# A minibinder on the helical surface of a thiamine-binding protein

The surface covered by this binder is formed by two helices and a short loop of a bacterial thiamine-binding protein domain-containing protein. Alanine, valine and leucine make up much of it, interspersed with polar and charged side chains. The binder, a 63-residue miniprotein, meets it with two helices of its own.

Target sequence: MLAEIQVVPRPVGTADDRYKHVDAAIAVIQASGLRFEVHALGTVVEGPADKVWLLLQAVHQATLEAGAERTLSIIKVSSGAQAGGPSVADLVRKFRP

Starting binder sequence: MKEVIRNIFNNGIAARRAGDRSKAIVLFRIHIRAARMMASPEDTEDEKRKFRQAQRELKELQQ

The predicted pose of the binder on its target:
Amino acid sequence: MLAEIQVVPRPVGTADDRYKHVDAAIAVIQASGLRFEVHALGTVVEGPADKVWLLLQAVHQATLEAGAERTLSIIKVSSGAQAGGPSVADLVRKFRP
Amino acid sequence: MKEVIRNIFNNGIAARRAGDRSKAIVLFRIHIRAARMMASPEDTEDEKRKFRQAQRELKELQQ
């Protein structure tokens, strides 16, 4: 399963640690042991679906545990059906003889 | 799933040893929450010990 998560904590940090709450989310991702990549607008994670879903919940919660008053998380997920739902390539091939 | 929960615990311990109290507090809180959600009669003694240790570590860090 592939996922991207962007956390938007309010506030993002404190006067002494300006990005404290966002950094807490990244620390949880780093601690997970899953493959990840930090991008400008979010972090991509990849792994088995059950591990990725657990991590997404933990990442959102980490901002609150670090001290944010509230957090918005924007999550995109992509997973395949094991029994072989059509790929984009398969659907395009169907409509192009 | 238990691998992710274990990795979070281990990173909490590492953060405490490095003197990063705020990071350790977050990681132990997340470990405890995740372990409660995944609790089962089939949990090993090691998993139960880590849960109790995370609770103790968190209490000491928040004193």
């Amino acid at each position: 399963m592939l996922a991207e998560i962007q956390v938007v904590p309010r506030p993002v940090g404190t006067a002494d640690d300006r990005y404290k709450h966002v950094d807490a989310a990244i620390a949880v991702i780093q601690a997970s042991g899953l493959r990840f990549e930090v991008h400008a607008l979010g972090t991509v994670v990849e792994g088995p679906a059950d591990k990725v879903w657990l991590l997404l919940q933990a990442v959102h919660q980490a901002t609150l545990e670090a001290g944010a008053e509230r957090t918005l998380s924007i999550i995109k997920v992509s997973s395949g059906a094991q029994a072989g739902g059509p790929s984009v390539a398969d659907l395009v091939r169907k409509f192009r003889p | 799933m238990k691998e992710v929960i274990r990795n979070i615990f281990n990173n909490g311990i590492a953060a405490r040893r490095a003197g990063d109290r705020s990071k350790a507090i977050v990681l132990f809180r997340i470990h405890i929450r995740a372990a409660r959600m995944m609790a089962s009669p089939e949990d090993t003694e090691d998993e139960k010990r880590k849960f109790r240790q995370a609770q103790r570590e968190l209490k000491e860090l928040q004193q």

Helix 1 of the binder lies along the target's A31, S32, K51 and L54, while helix 2 covers A24, A27, V28 and part of the stretch from Q57 to A66. Each trial makes one mutation in the working design, the best binder up to that point, and is judged against it. Every structure, and every gain, loss or tie, is computed rather than measured.

## The nonpolar faces of the two helices

Consider V4Y, which is predicted to worsen binding greatly. In helix 1 of the binder, V4 nestles against the target's S32, K51 and L54. With tyrosine there, the binder cannot be placed reliably on the target. A plausible reading is that the aromatic ring is too large for a space that suits valine, and V4 stays.

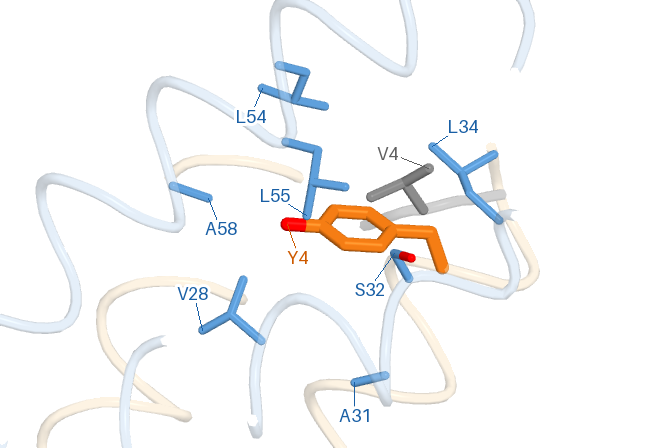
V4Y is shown with the old side chain in gray, the new one in orange, and target residues including S32, L34 and L54 in blue. Dashes in these pictures mark polar contacts in a single prediction; the text counts only contacts that most of the models share.

The predicted effect of L27F on binding is detrimental. The binder's L27, in helix 2, rests on the target's V28, whereas the phenylalanine variant has no dependable pose. Both side chains are hydrophobic, so size or shape is the likelier difficulty. Leucine is retained.

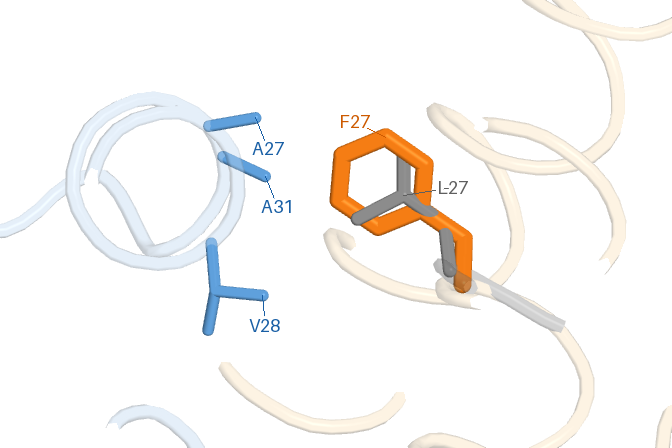
L27F is shown beside target residues A27, V28 and A31.

With V26R applied, binding is expected to fall sharply. V26, also in helix 2, touches the target's A24 and A66, and the arginine variant yields no trustworthy model of the complex. Alanine methyl groups offer nothing to offset a charge, which may make this a poor place for a long, basic side chain. The mutation is dropped.

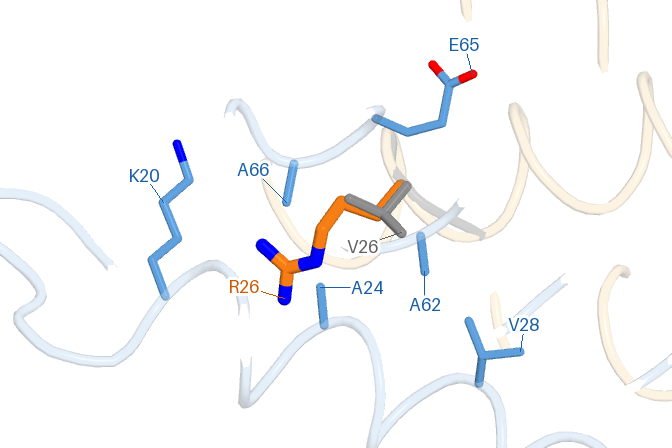
V26R is laid onto the earlier design's pose, among target residues including A24, A62 and A66.

I8V in the binder gives a far poorer predicted partner than the working design. I8, in helix 1, only grazes the target's V28 and A31, yet removing a single carbon leaves the binding mode uncertain. Such light contacts do not explain so large a loss. The starting sequence remains the working design.

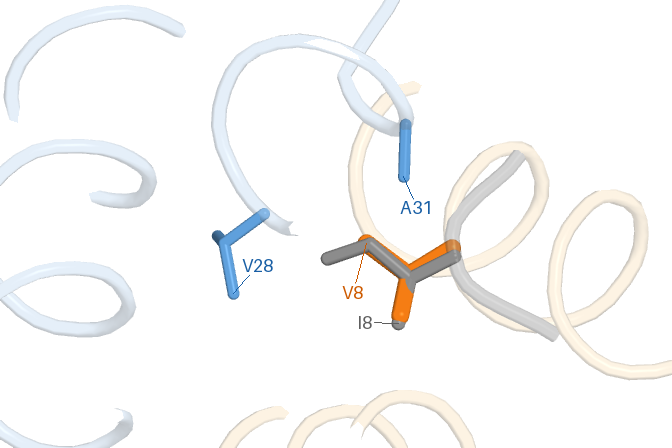
I8V is shown with target residues V28 and A31.

Here is what A34L does to this binder: it raises the computed affinity substantially. A34, in helix 2, scarcely reaches the target's L54, while leucine settles against both L54 and A58. The longer side chain probably fills space that alanine leaves empty, burying more nonpolar surface. A34L enters the working design.

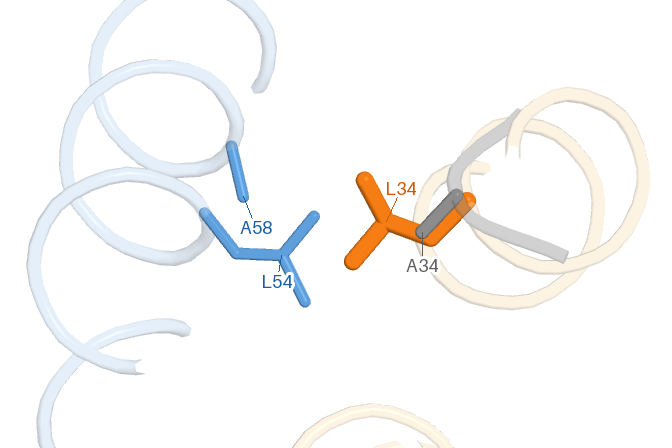
A34L is shown with target residues L54 and A58.

## Polar contacts at the target's S32 and E65

Consider N7L, which weakens modelled binding severely. In helix 1, the binder's N7 lies against the target's S32 and forms a hydrogen bond to its backbone. Leucine still touches S32 but has no side-chain group capable of that bond, suggesting that the amide matters more than contact alone. Asparagine stays.

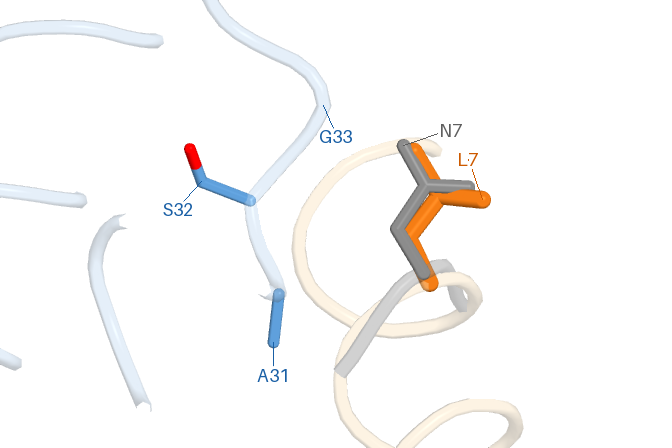
N7L is shown next to target residues A31, S32 and G33.

The computed effect of R33Q on binding is unfavorable. R33, in the binder's helix 2, leans on the target's Q61 and forms a salt bridge with E65. Glutamine replaces these contacts with a hydrogen bond to E65, and the binder's I30 also loses contact with the target's V28. A neutral amide may be a poor substitute for a charge opposite glutamate, and the mutation is set aside.

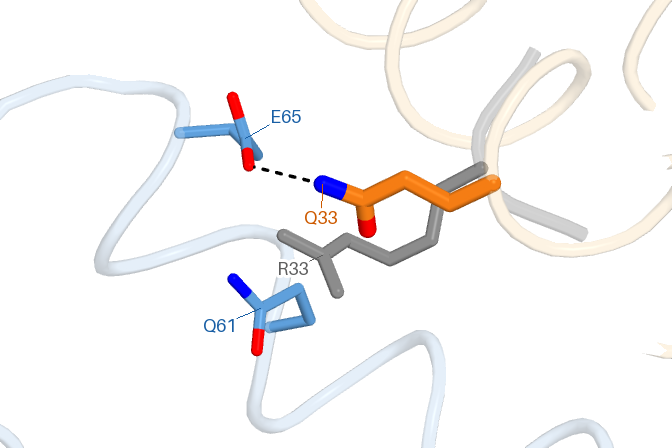
R33Q is shown with target residues Q61 and E65.

With R33K applied, predicted binding is roughly maintained. Lysine preserves the salt bridge to the target's E65 and lies against both Q61 and E65. Taken with the glutamine result, this points to positive charge as the useful property at binder position 33. With no clear gain, the working design keeps arginine.

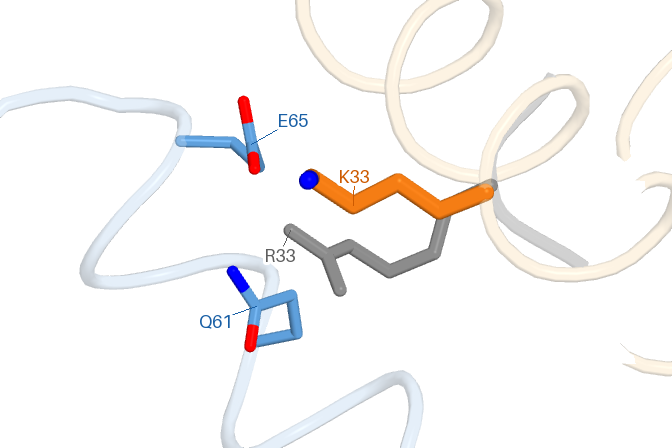
R33K is shown with target residues Q61 and E65.

R29K makes a better predicted binder than the working design. In helix 2, R29 rests against the target's E65 and forms a hydrogen bond to its backbone. Lysine stays in contact but exchanges that bond for a salt bridge to the glutamate side chain. Direct pairing of the charges may account for the gain, and R29K is carried forward alongside A34L.

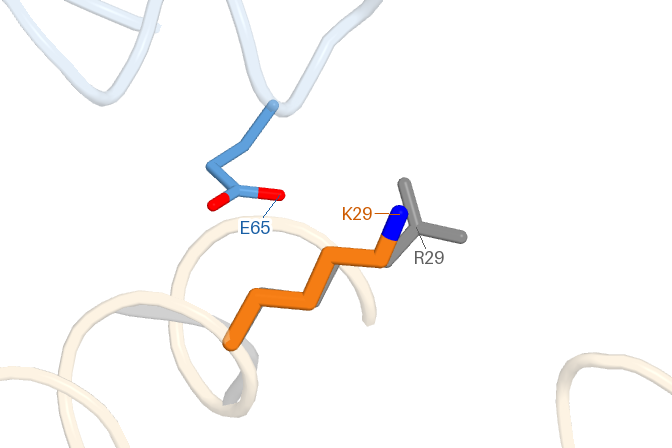
R29K is shown with target residue E65.

## Around the target's D50 and L54

Here is what M1S does: it raises the predicted affinity. M1, in the loop at the binder's amino terminus, lies across the target's D50 and L54. Serine gives up that packing, and its backbone forms a hydrogen bond with D50. Because the bond comes from the main chain, the smaller residue may help by letting the terminus sit differently. M1S joins the working design.

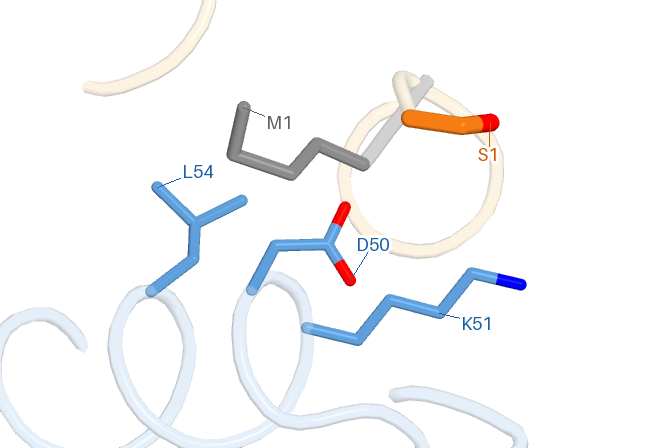
M1S is shown near target residues D50, K51 and L54.

Consider M38A, which leaves computed binding essentially alone. The binder's M38, in helix 2, merely brushes the target's L54, and alanine makes no lasting contact with the target. The methionine appears to contribute little to the interface, but removing it brings no benefit, so it stays.

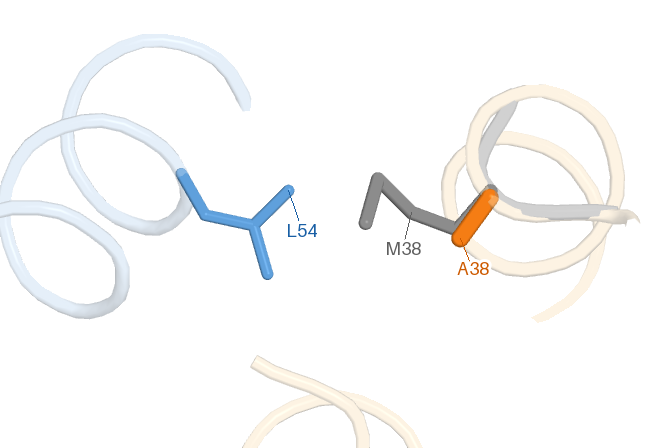
M38A is shown with target residue L54.

## Helix 2 over the target's alanines

The modelled effect of I30N on binding is strongly detrimental. The binder's I30 spans the two target helices, touching V28, Q61 and A62. Asparagine keeps the V28 contact and forms hydrogen bonds to E65 and the backbone of A58, but no longer packs against Q61 or A62. The binder's V26 also loses its contact with A62. The new bonds probably cannot repay the lost packing and the cost of taking an amide out of water. Isoleucine is retained.

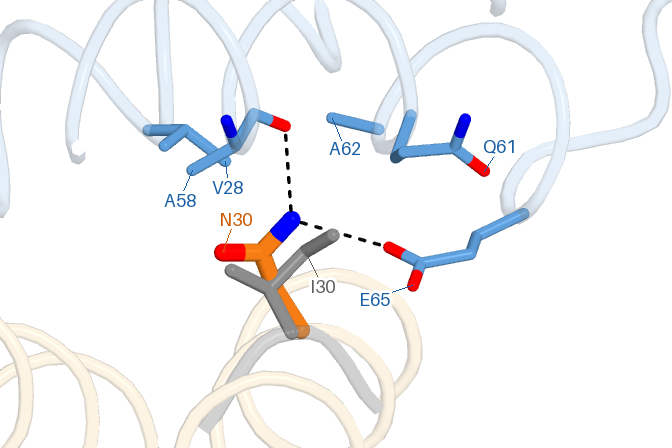
I30N is shown among target residues V28, A58, Q61, A62 and E65.

With K23Y applied, binding is expected to be much reduced. The binder's K23 lies against the target's A27, presumably through the hydrocarbon part of its side chain. Tyrosine loses this contact and only skims the target's D23. A rigid ring may be unable to follow the path of the flexible lysine, although the contacts hardly account for the size of the loss. K23 stays.

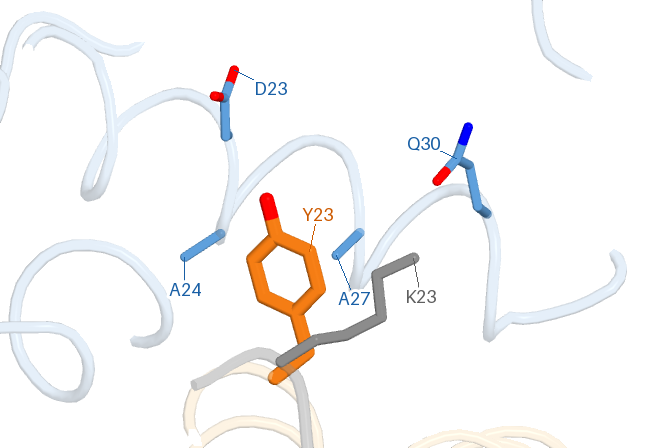
K23Y is shown with target residues D23, A24, A27 and Q30.

## Along helix 1

N11A in the binder is predicted to be on par with the working design. Alanine touches the target's A31 just as asparagine does, although the binder's I8 and L27 both lose their packing against that residue. The amide at position 11 seems dispensable, unlike the one at position 7. The mutation is not carried forward.

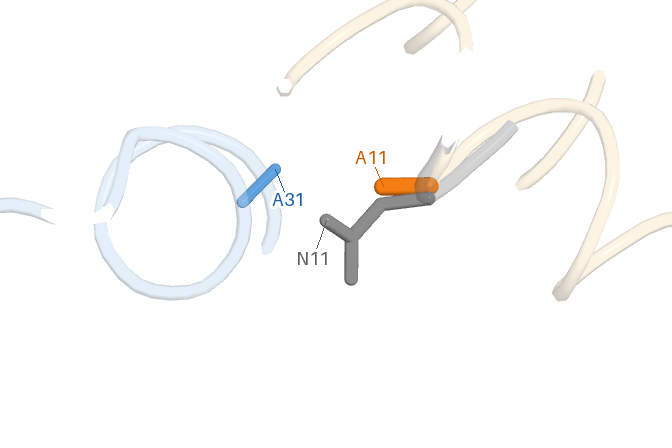
N11A is shown with target residue A31.

Here is what V4E does to this binder: it lowers the computed affinity steeply. Valine fits against the target's S32, K51 and L54, whereas the glutamate variant has no reliable placement, despite the positive charge of K51 nearby. Tyrosine and glutamate are both longer and more polar than valine, so the two results suggest a site suited to a compact, nonpolar side chain. Valine again stays.

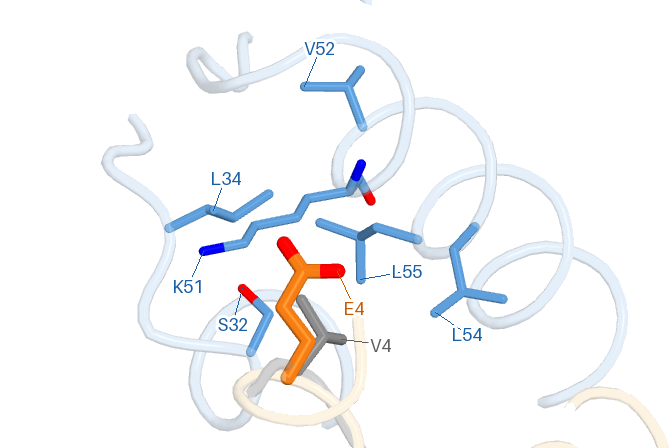
V4E is laid onto the earlier design's pose, among target residues including S32, K51 and L54.

Consider N10R, which leaves predicted binding about where it stands. Neither asparagine nor arginine at this binder position makes a persistent contact with the target, which is probably why the added length and charge matter so little. The working design is unchanged.

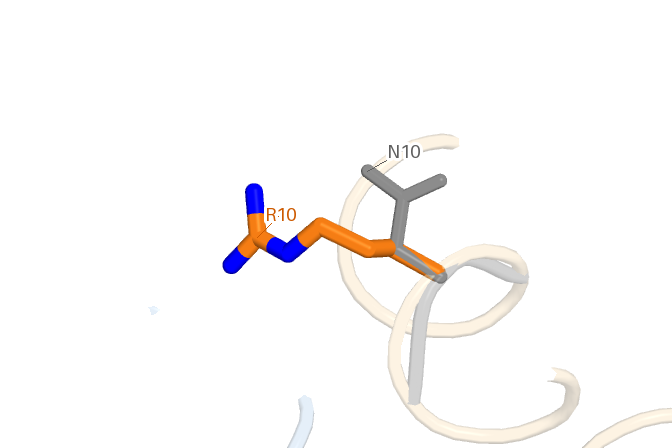
N10R is shown in close-up, with no target residue near enough to be drawn.

## The interface as a whole

The best design of the series carries M1S, R29K and A34L. It is predicted to bind far better than the starting design, and its interface is modelled with confidence.

Final binder sequence: SKEVIRNIFNNGIAARRAGDRSKAIVLFKIHIRLARMMASPEDTEDEKRKFRQAQRELKELQQ

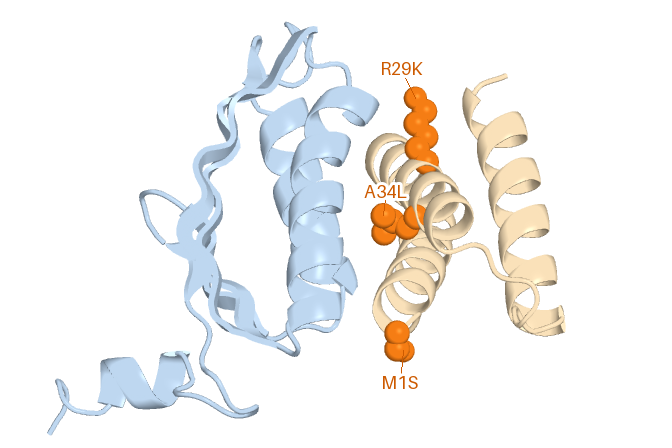
The final complex is shown with the target in pale blue, the binder in pale orange, and the side chains that differ from the start as orange spheres.

The predictions favor a binder with a closely fitted aliphatic core: valine at positions 4 and 26, isoleucine at 8 and 30, and leucine at 27 and 34. The leucine at 34, reaching the target's L54 and A58, brings the largest predicted gain. The binder's E3, I5 and M37 also contact the target, but no trial tests them.

Around that core, the predictions favor asparagine at binder position 7 for the backbone of the target's S32, lysine at 23 against A27, and serine at 1 beside D50. Facing the target's E65, position 33 accepts either arginine or lysine. Position 29 does better with lysine, although its salt bridge is uncertain, since the model of the final complex shows only packing there. Binder positions 10, 11 and 38 tolerate the substitutions tried.

The changes to avoid, by these predictions, are aromatic rings at binder positions 4, 23 and 27, charged or polar replacements at 4, 26 and 30, a shorter side chain at 8, and loss of either the hydrogen bond at 7 or the positive charge at 33.